The starting design is a 113-residue nanobody (VHH) set against the bacillithiol system protein YtxJ from Carboxydocella, or possibly one domain of it. Prediction supplies every structure and binding outcome here; nothing has been measured.

Target sequence: MGKFIDVMQVEELEEILRQGGKKLFFKHSATCPISARAHQEVEQWLAERGPEQVVYRIVVQAARPVSNRLAEVSGVAHASPQVLWLDGTSPLWHTSHGQITRANLQAHIN

Starting nanobody: DVQLQASGGGSVQAGGSLRLSCVASQNVDEFAFLGWYRQVPGSQRERVALIFNDRPRYAGSVEGRFTISRDNAKNSIYLQMNNLKPEDSAVYYCRARGERPYWGQGTQVTVSS

Backbone model:
Amino acid sequence: MGKFIDVMQVEELEEILRQGGKKLFFKHSATCPISARAHQEVEQWLAERGPEQVVYRIVVQAARPVSNRLAEVSGVAHASPQVLWLDGTSPLWHTSHGQITRANLQAHIN
Amino acid sequence: DVQLQASGGGSVQAGGSLRLSCVASQNVDEFAFLGWYRQVPGSQRERVALIFNDRPRYAGSVEGRFTISRDNAKNSIYLQMNNLKPEDSAVYYCRARGERPYWGQGTQVTVSS
Repeated sequence: MGKFIDVMQVEELEEILRQGGKKLFFKHSATCPISARAHQEVEQWLAERGPEQVVYRIVVQAARPVSNRLAEVSGVAHASPQVLWLDGTSPLWHTSHGQITRANLQAHIN
Repeated sequence: DVQLQASGGGSVQAGGSLRLSCVASQNVDEFAFLGWYRQVPGSQRERVALIFNDRPRYAGSVEGRFTISRDNAKNSIYLQMNNLKPEDSAVYYCRARGERPYWGQGTQVTVSS
């Protein structure tokens, strides 16, 4: 099954992006019921993926500078909850709120 | 709970070398980010070196002079510091970041002119 890696500092985000390749980010709000449901959808999707699948999780309340930097470098306006599928800094796909579903992840993330 | 023990600090003349060691109480490959930081009194702690996905990254002020490495068999990370300068004098801290950050207690490096 795949896993979450929390991103807590801007320097961690910048190294993840600098290494390149396709990366999946999930902005999570710990105090929001909509984000809790989105988090369950990502967990269910990860349970069906192989062990190499990573979701880089940003808990916005604990890592707001990371959330801000991700919006800046990707050019995708902040939302919470939000998923971003990036190639380097270029967005391939993104969605937010109730559209974060296991089905949409399966459809867009190879 | 994870414990990190840093050692290897000391006093050295400018141009000299030191090797810092940090031993973890568990396997270091369980941590997504491994690093060394330093702090002088009155300043913020700054990142010196980082390992992520087996790739090292350095602060510009130390690039080419310092080398971070790890030894999974010894649950250790290292910082080889060459061509030390007086401005490298600081307390050096190792950091391992898994579900949360863990810090070593620090080891003093003092570089004399």

Residues are numbered sequentially along each chain, not by an antibody scheme. The binder lies along a target helix carrying Glu11, Glu12, Glu15, Ile16, Arg18 and Gln19. From CDR1, Phe33 rests on Glu12 and Ile16, while framework residues Tyr37 and Arg47 reach Gln9 and Glu11. CDR2 covers the helix from Glu15 to Gln19 with Leu50, Phe52, Asn53, Arg55 and Arg57. CDR3 meets Glu12 and the stretch before the helix, including Asp6 and Met8.

Each variant carries a mutation in the binder and is compared with the parent, the best design up to that point.

## Variant 1: Val28Ile

How would Val28Ile change the binder's engagement with the target?

Predicted engagement is about the same. Val28, in CDR1, has no stable contact with the target, so an extra carbon there probably has little to act on. The variant's placement is uncertain, however, which leaves the contacts of isoleucine unknown. The starting design remains the parent.

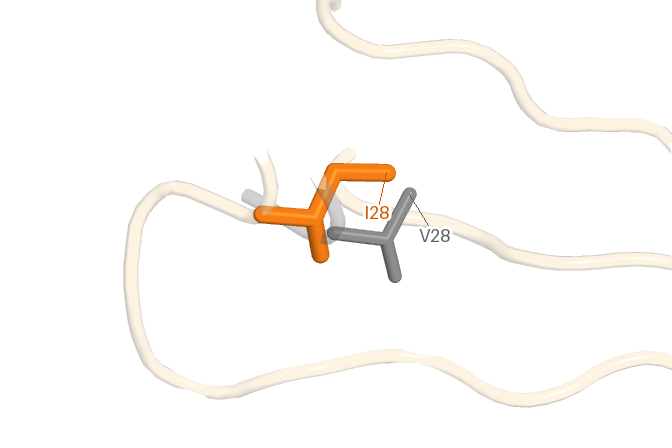
Val28Ile is shown with no target residue near enough to draw; in the close-ups, the old side chain is gray, the new one orange and target residues blue. Each close-up shows one of several predicted models, with close polar atoms joined by dashes; the text goes by what most predictions agree on, which may be fewer bonds.

## Variant 2: Arg57Leu

What is the effect of Arg57Leu on binding?

It is unfavourable: predicted binding suffers. The binder's Arg57, in CDR2, lies against the target's Glu15 and Arg18 and forms a salt bridge with Glu15. Leucine removes the like charge near Arg18 but cannot make the bridge, and the variant has no reliable placement. Arginine's interaction with Glu15 seems to outweigh any repulsion, and it stays.

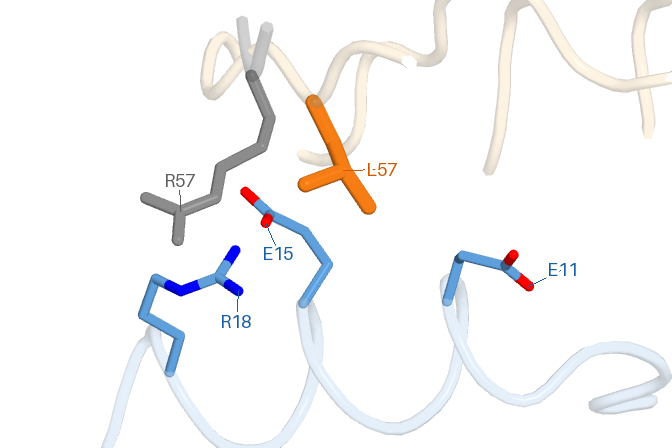
Arg57Leu is shown with the target's Glu11, Glu15 and Arg18.

## Variant 3: Glu30Asp

Is binding preserved, improved or reduced following Glu30Asp?

It is predicted to be roughly preserved. Neither glutamate nor aspartate at this CDR1 position keeps a consistent contact with the target. Shortening the side chain while retaining its charge apparently matters little here. The parent is unchanged.

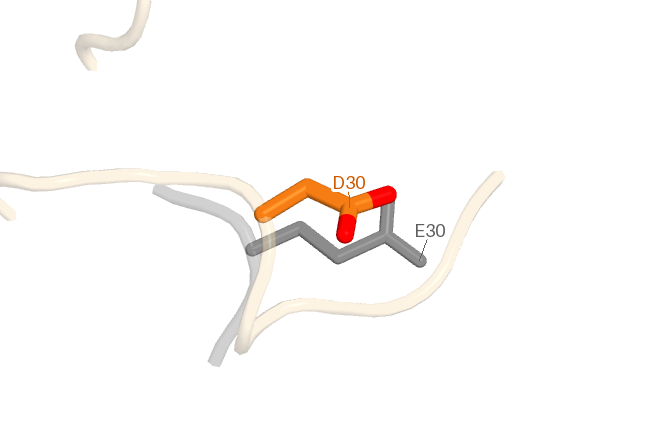
Glu30Asp is shown with no target residue close enough to appear.

## Variant 4: Arg97Thr

Is there any binding benefit from Arg97Thr?

Yes, a large predicted benefit. In CDR3, Arg97 hydrogen-bonds to the backbone of the target's Asp6, leans on Met8 and forms a salt bridge with Glu12. Threonine trades all this for a hydrogen bond to Glu12.

Its neighbours gain, though. The binder's Arg95 now packs against Gln9, and its Glu99 meets Phe4 and makes a backbone-to-backbone hydrogen bond with Asp6. Farther off, Phe52 loses touch with the target's Tyr56. A small polar side chain may let CDR3 settle against the target strand while still engaging Glu12. This variant becomes the parent.

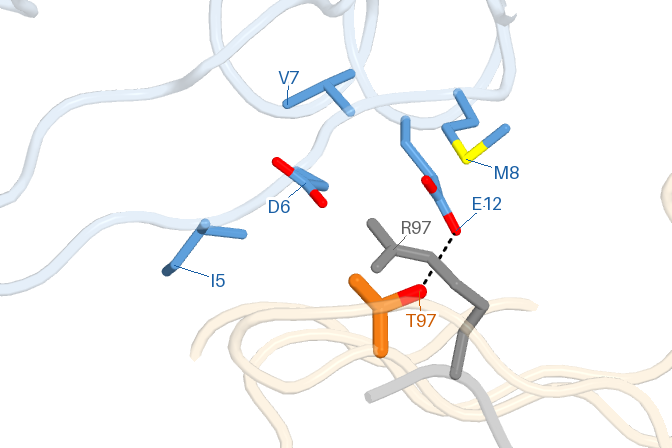
Arg97Thr is shown with the target's Ile5, Asp6, Val7, Met8 and Glu12.

## Variant 5: Asn53Thr

Does Asn53Thr impair binding?

Yes, predicted binding is badly impaired. Asn53, in CDR2, hydrogen-bonds to the target's Gln19, and with threonine the binder cannot be placed with confidence. Threonine can form hydrogen bonds too, but its short, branched side chain may not reach where the asparagine amide does. Asn53 is kept.

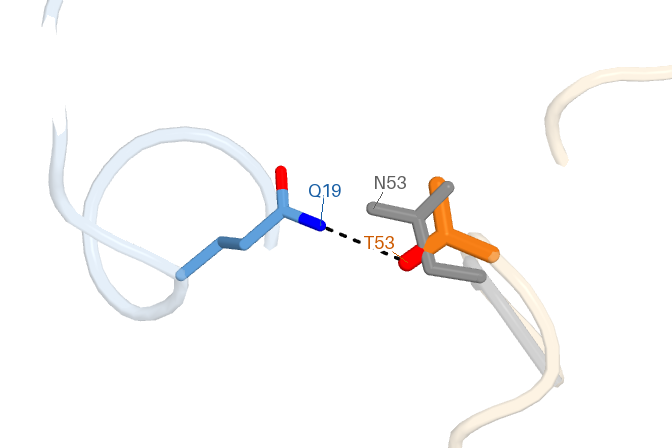
Asn53Thr is shown beside the target's Gln19.

## Variant 6: Asn53Leu

How would Asn53Leu change engagement with the target?

It greatly weakens predicted engagement. Leucine resembles asparagine in size and branching, but its side chain cannot hydrogen-bond to the target's Gln19, and no dependable binding arrangement emerges. Filling the space is apparently not enough without the amide. The parent stands.

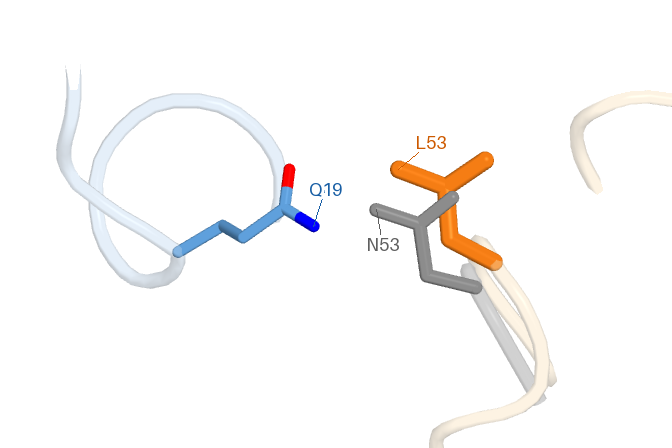
Asn53Leu is shown next to the target's Gln19.

## Variant 7: Thr97Ile

What effect does Thr97Ile have on binding?

A strongly unfavourable one is predicted. Isoleucine keeps threonine's branched shape but replaces the hydroxyl with a larger, nonpolar group. It cannot make the hydrogen bond to the target's Glu12, and the modelled complex becomes uncertain. Lost polarity, added bulk or both could be responsible. Thr97 stays.

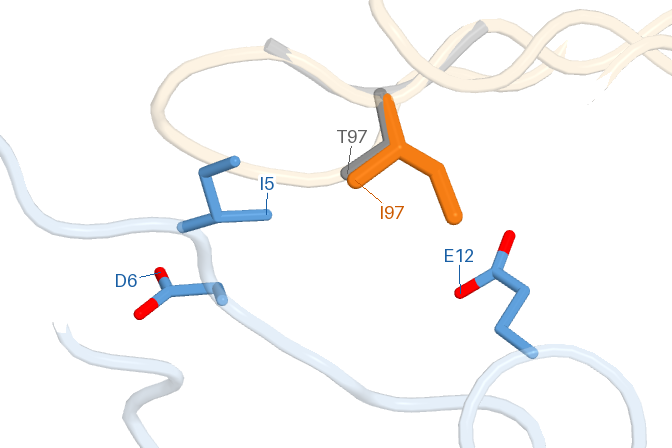
Thr97Ile, laid onto the parent's pose, is shown with the target's Ile5, Asp6 and Glu12.

## Variant 8: Glu99Asp

Is binding preserved, improved or reduced after Glu99Asp?

It is sharply reduced in the prediction. Glu99, in CDR3, rests on the target's Phe4, pairs its backbone with that of Asp6 and forms a salt bridge with the target's own Arg57. Aspartate has the same charge but is one carbon shorter, and the variant finds no convincing position. Reduced reach or altered backbone preferences might unsettle the loop. Glu99 is retained.

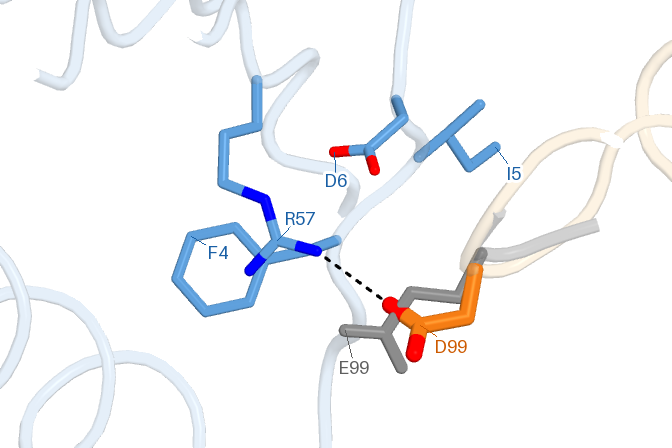
Glu99Asp is shown with the target's Phe4, Ile5, Asp6 and Arg57.

## Variant 9: Gly98Arg

Does Gly98Arg bring any binding benefit?

None; it is a major predicted liability. Gly98, in CDR3, only grazes the target's Ile5 and Asp6, yet with arginine the binder's placement is unreliable. So light a contact does not explain the loss. Glycine allows backbone angles that other residues resist, and the loop may depend on them. The parent keeps Gly98.

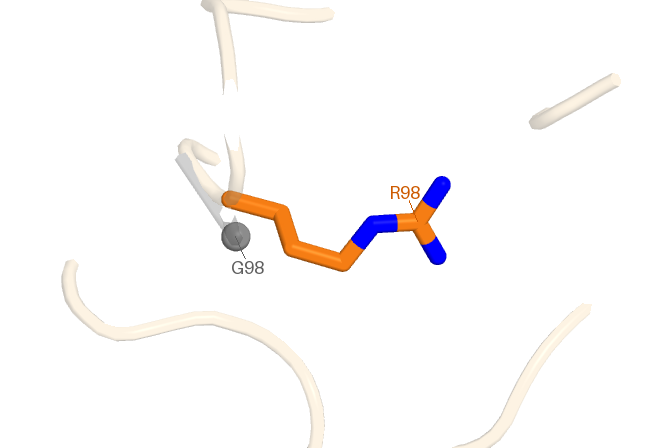
Gly98Arg is shown with no target residue within drawing range.

## Variant 10: Pro101Ala

Does Pro101Ala impair binding?

No, it improves predicted binding. Pro101, in CDR3, sits against the target's Met8, whereas alanine makes no lasting contact. The gains appear elsewhere: Thr97 packs against Glu12, framework Trp103 meets Gln9, and the backbone hydrogen bond with Asp6 passes from Glu99 to Gly98. Glu99 also loses its salt bridge with the target's Arg57.

Proline's ring restricts the backbone, so removing it plausibly lets CDR3 find a better fit. The new parent is Arg97Thr/Pro101Ala.

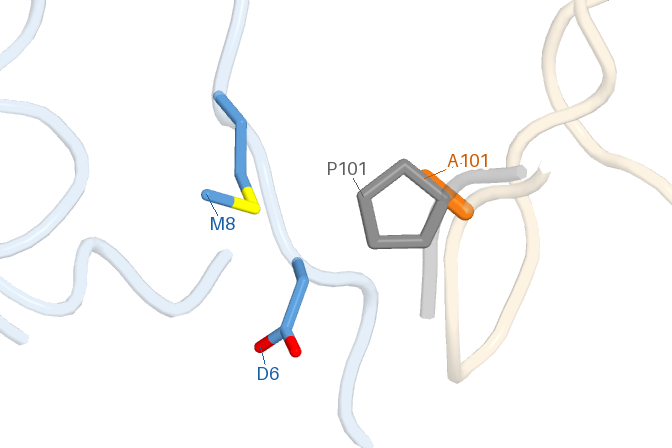
Pro101Ala is shown with the target's Asp6 and Met8.

## Variant 11: Arg95Leu

How would Arg95Leu alter engagement with the target?

Engagement is predicted to be much weaker. Arg95, at the start of CDR3, lies against the target's Gln9 and forms a salt bridge with Glu12. Leucine has neither the length nor the charge, and the resulting complex is poorly defined. A positive partner for Glu12 appears valuable at this position, and Arg95 stays.

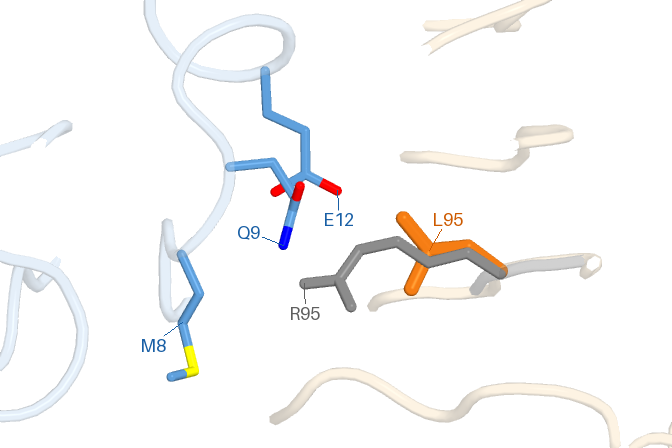
Arg95Leu, laid onto the parent's pose, is shown with the target's Met8, Gln9 and Glu12.

## Variant 12: Glu99Asp

What is the effect of Glu99Asp now that the parent carries Ala101?

It is again very unfavourable for predicted binding. In this parent, Glu99 merely brushes the target's Phe4, Ile5, Asp6 and Arg57, and aspartate does the same, so the contacts do not account for the drop. With no salt bridge to lose this time, an effect on loop shape is a possible explanation for both results. The mutation is not kept.

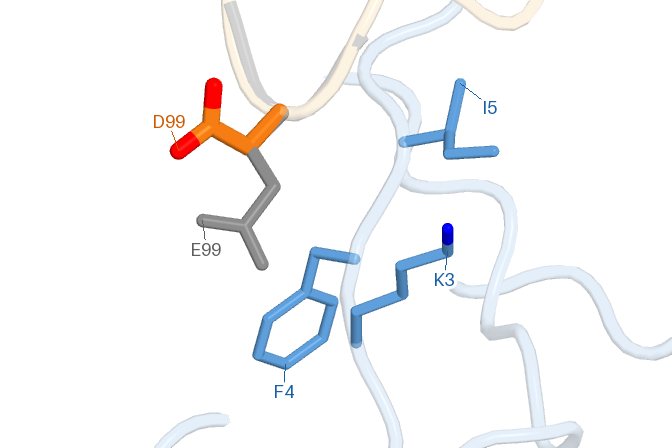
Glu99Asp is shown with the target's Lys3, Phe4 and Ile5.

## Variant 13: Arg57Ile

Is binding preserved, improved or reduced with Arg57Ile?

The prediction has it greatly reduced. The binder's Arg57 still lies across the target's Glu15 and Arg18, with a salt bridge to Glu15. Isoleucine, like leucine before it, yields no trustworthy placement. A shorter hydrocarbon side chain seems poorly suited to this charged part of the helix. The parent is retained.

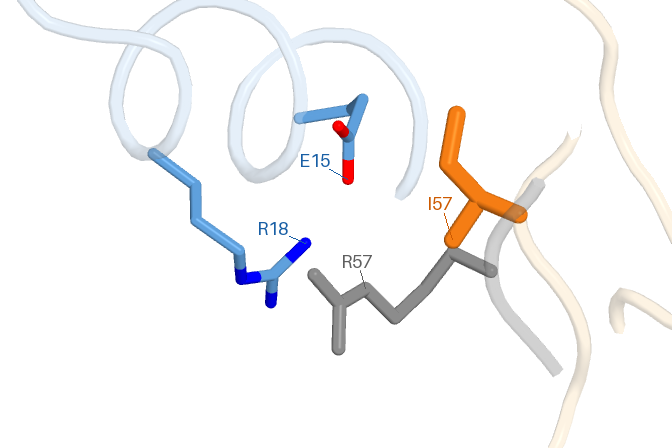
Arg57Ile is shown with the target's Glu15 and Arg18.

## Variant 14: Leu50Phe

Is any binding benefit expected from Leu50Phe?

No, it carries a heavy predicted cost. Leu50, in CDR2, fits against the target's Glu12 and Glu15, whose side chains offer nonpolar stems as well as charged tips. Phenylalanine is also hydrophobic, but leaves the binder's position in doubt. Its larger, rigid ring may crowd the helix. Leu50 stays.

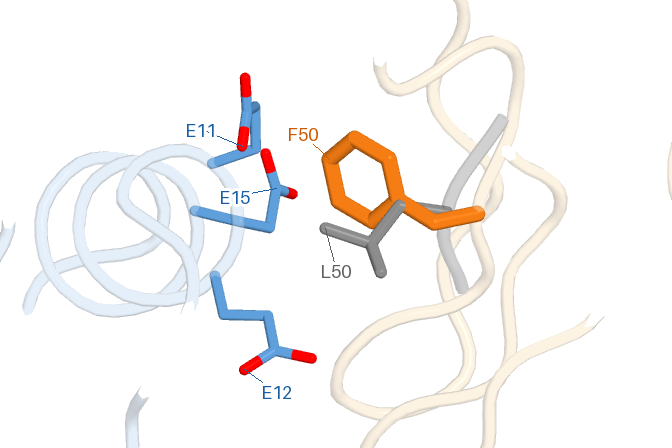
Leu50Phe, laid onto the parent's pose, is shown with the target's Glu11, Glu12 and Glu15.

## Variant 15: Gly98Asn

Does Gly98Asn impair binding to the target?

Yes, severely, according to the prediction. Asparagine keeps the backbone hydrogen bond that Gly98 makes with the target's Asp6, but the binder's Leu50 and Thr97 both stop packing against Glu12. Taken with Gly98Arg, this suggests that a side chain here shifts the loop and loosens its fit nearby. Glycine is kept.

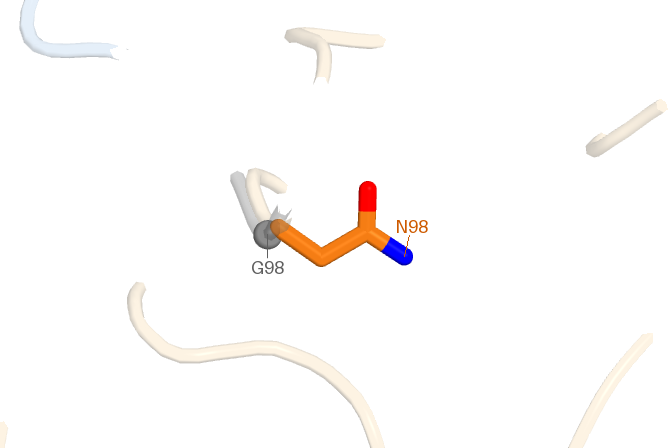
Gly98Asn is shown with no target residue near enough to include.

## Variant 16: Thr97Met

How would Thr97Met change the binder's engagement?

It weakens modelled engagement considerably. In this parent, Thr97 both hydrogen-bonds to the target's Glu12 and packs against it. Methionine is longer and lacks the hydroxyl, and the variant has no well-supported position. Its flexibility does not appear to make it any more suitable than isoleucine. The parent is unchanged.

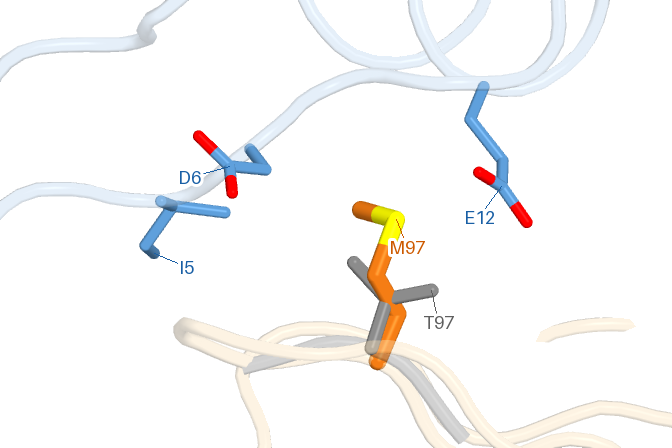
Thr97Met is shown with the target's Ile5, Asp6 and Glu12.

## Variant 17: Thr97Arg

What does Thr97Arg do to binding?

Predicted binding suffers greatly. The mutation restores the starting residue, now alongside Ala101, in place of threonine's close, hydrogen-bonded contact with the target's Glu12. Although arginine could pair with that glutamate, the complex cannot be modelled confidently. Isoleucine, methionine and arginine are all larger than threonine, which points to limited room here. Thr97 is retained.

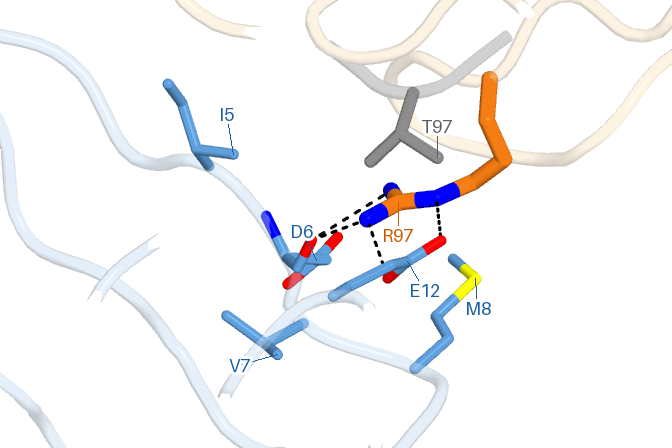
Thr97Arg is shown with the target's Ile5, Asp6, Val7, Met8 and Glu12.

## Variant 18: Arg57Lys

Is binding preserved, improved or reduced following Arg57Lys?

It is predicted to fall steeply. Lysine keeps the positive charge that the binder's Arg57 offers the target's Glu15, yet no reliable arrangement results. Charge alone therefore seems insufficient. Arginine's longer reach and flat guanidinium group may be needed to bridge to Glu15 while lying against Arg18, which would fit the leucine and isoleucine results too. Arg57 stays.

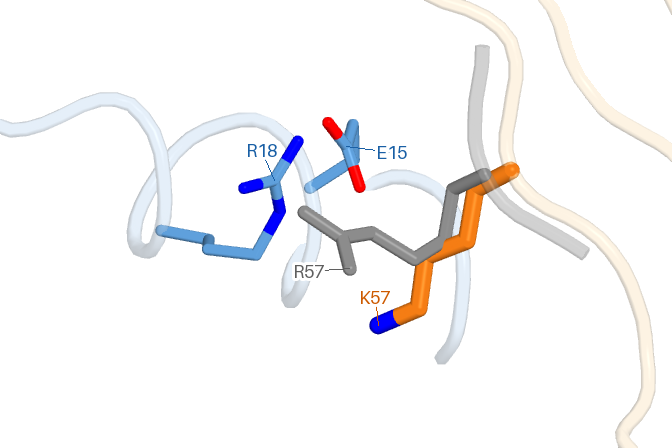
Arg57Lys is shown with the target's Glu15 and Arg18.

## Variant 19: Asn53Ala

Does Asn53Ala offer any binding benefit?

No, it is a serious predicted liability. Alanine only skims the target's Gln19, to which Asn53 is hydrogen-bonded. The losses spread through CDR2: Phe52 gives up its backbone hydrogen bond to Gln19, Arg55 no longer rests on that residue, and Leu50 leaves Glu15 while picking up Glu11. The amide may hold this whole loop in place, consistent with the threonine and leucine results. Asn53 is kept.

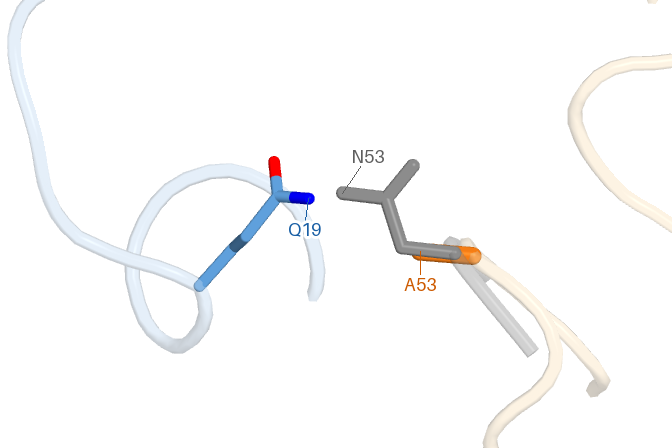
Asn53Ala is shown beside the target's Gln19.

## The best design

The best design is Arg97Thr/Pro101Ala, which is predicted to bind far better than the starting nanobody and has a confidently modelled interface.

Final sequence: DVQLQASGGGSVQAGGSLRLSCVASQNVDEFAFLGWYRQVPGSQRERVALIFNDRPRYAGSVEGRFTISRDNAKNSIYLQMNNLKPEDSAVYYCRATGERAYWGQGTQVTVSS

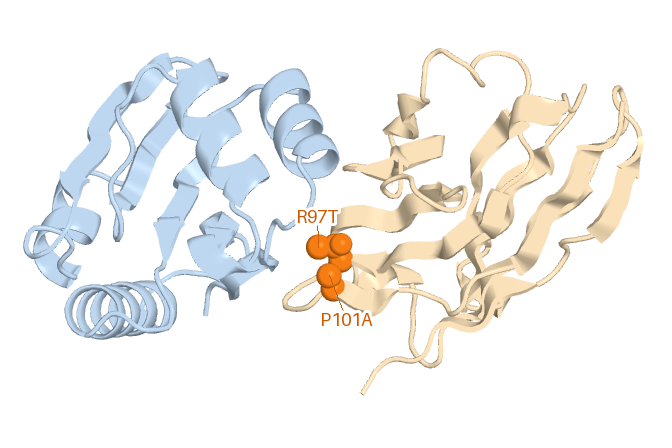
The whole final complex is shown with the target in pale blue, the binder in pale orange and the side chains changed by Arg97Thr/Pro101Ala as orange spheres.

## What this target wants from a binder

The predictions favor specific polar partners along the target's helix. Glu12 is served by the binder's Arg95, through a salt bridge, and by the small hydroxyl-bearing Thr97. Glu15 is best matched by arginine at binder position 57, and Gln19 by the asparagine amide at 53. Between them, leucine at 50 is preferred to a bulkier ring. Phe33 and Phe52 cover Ile16, and framework residues Tyr37, Arg47 and Trp103 meet Gln9 and Glu11, though none of these is tested by mutation.

Beside the target's strand, the predictions favor a CDR3 that can pair its backbone with Asp6, with glycine at 98, glutamate at 99 and alanine rather than proline at 101. Conservative changes at 28 and 30 make little predicted difference.

The computed results argue against larger side chains at 97 and 98, and against hydrophobic replacements for the polar residues at 53, 57 and 95. They also warn against assuming that the same charge will do the same job: lysine at 57 and aspartate at 99 both come at a large predicted cost.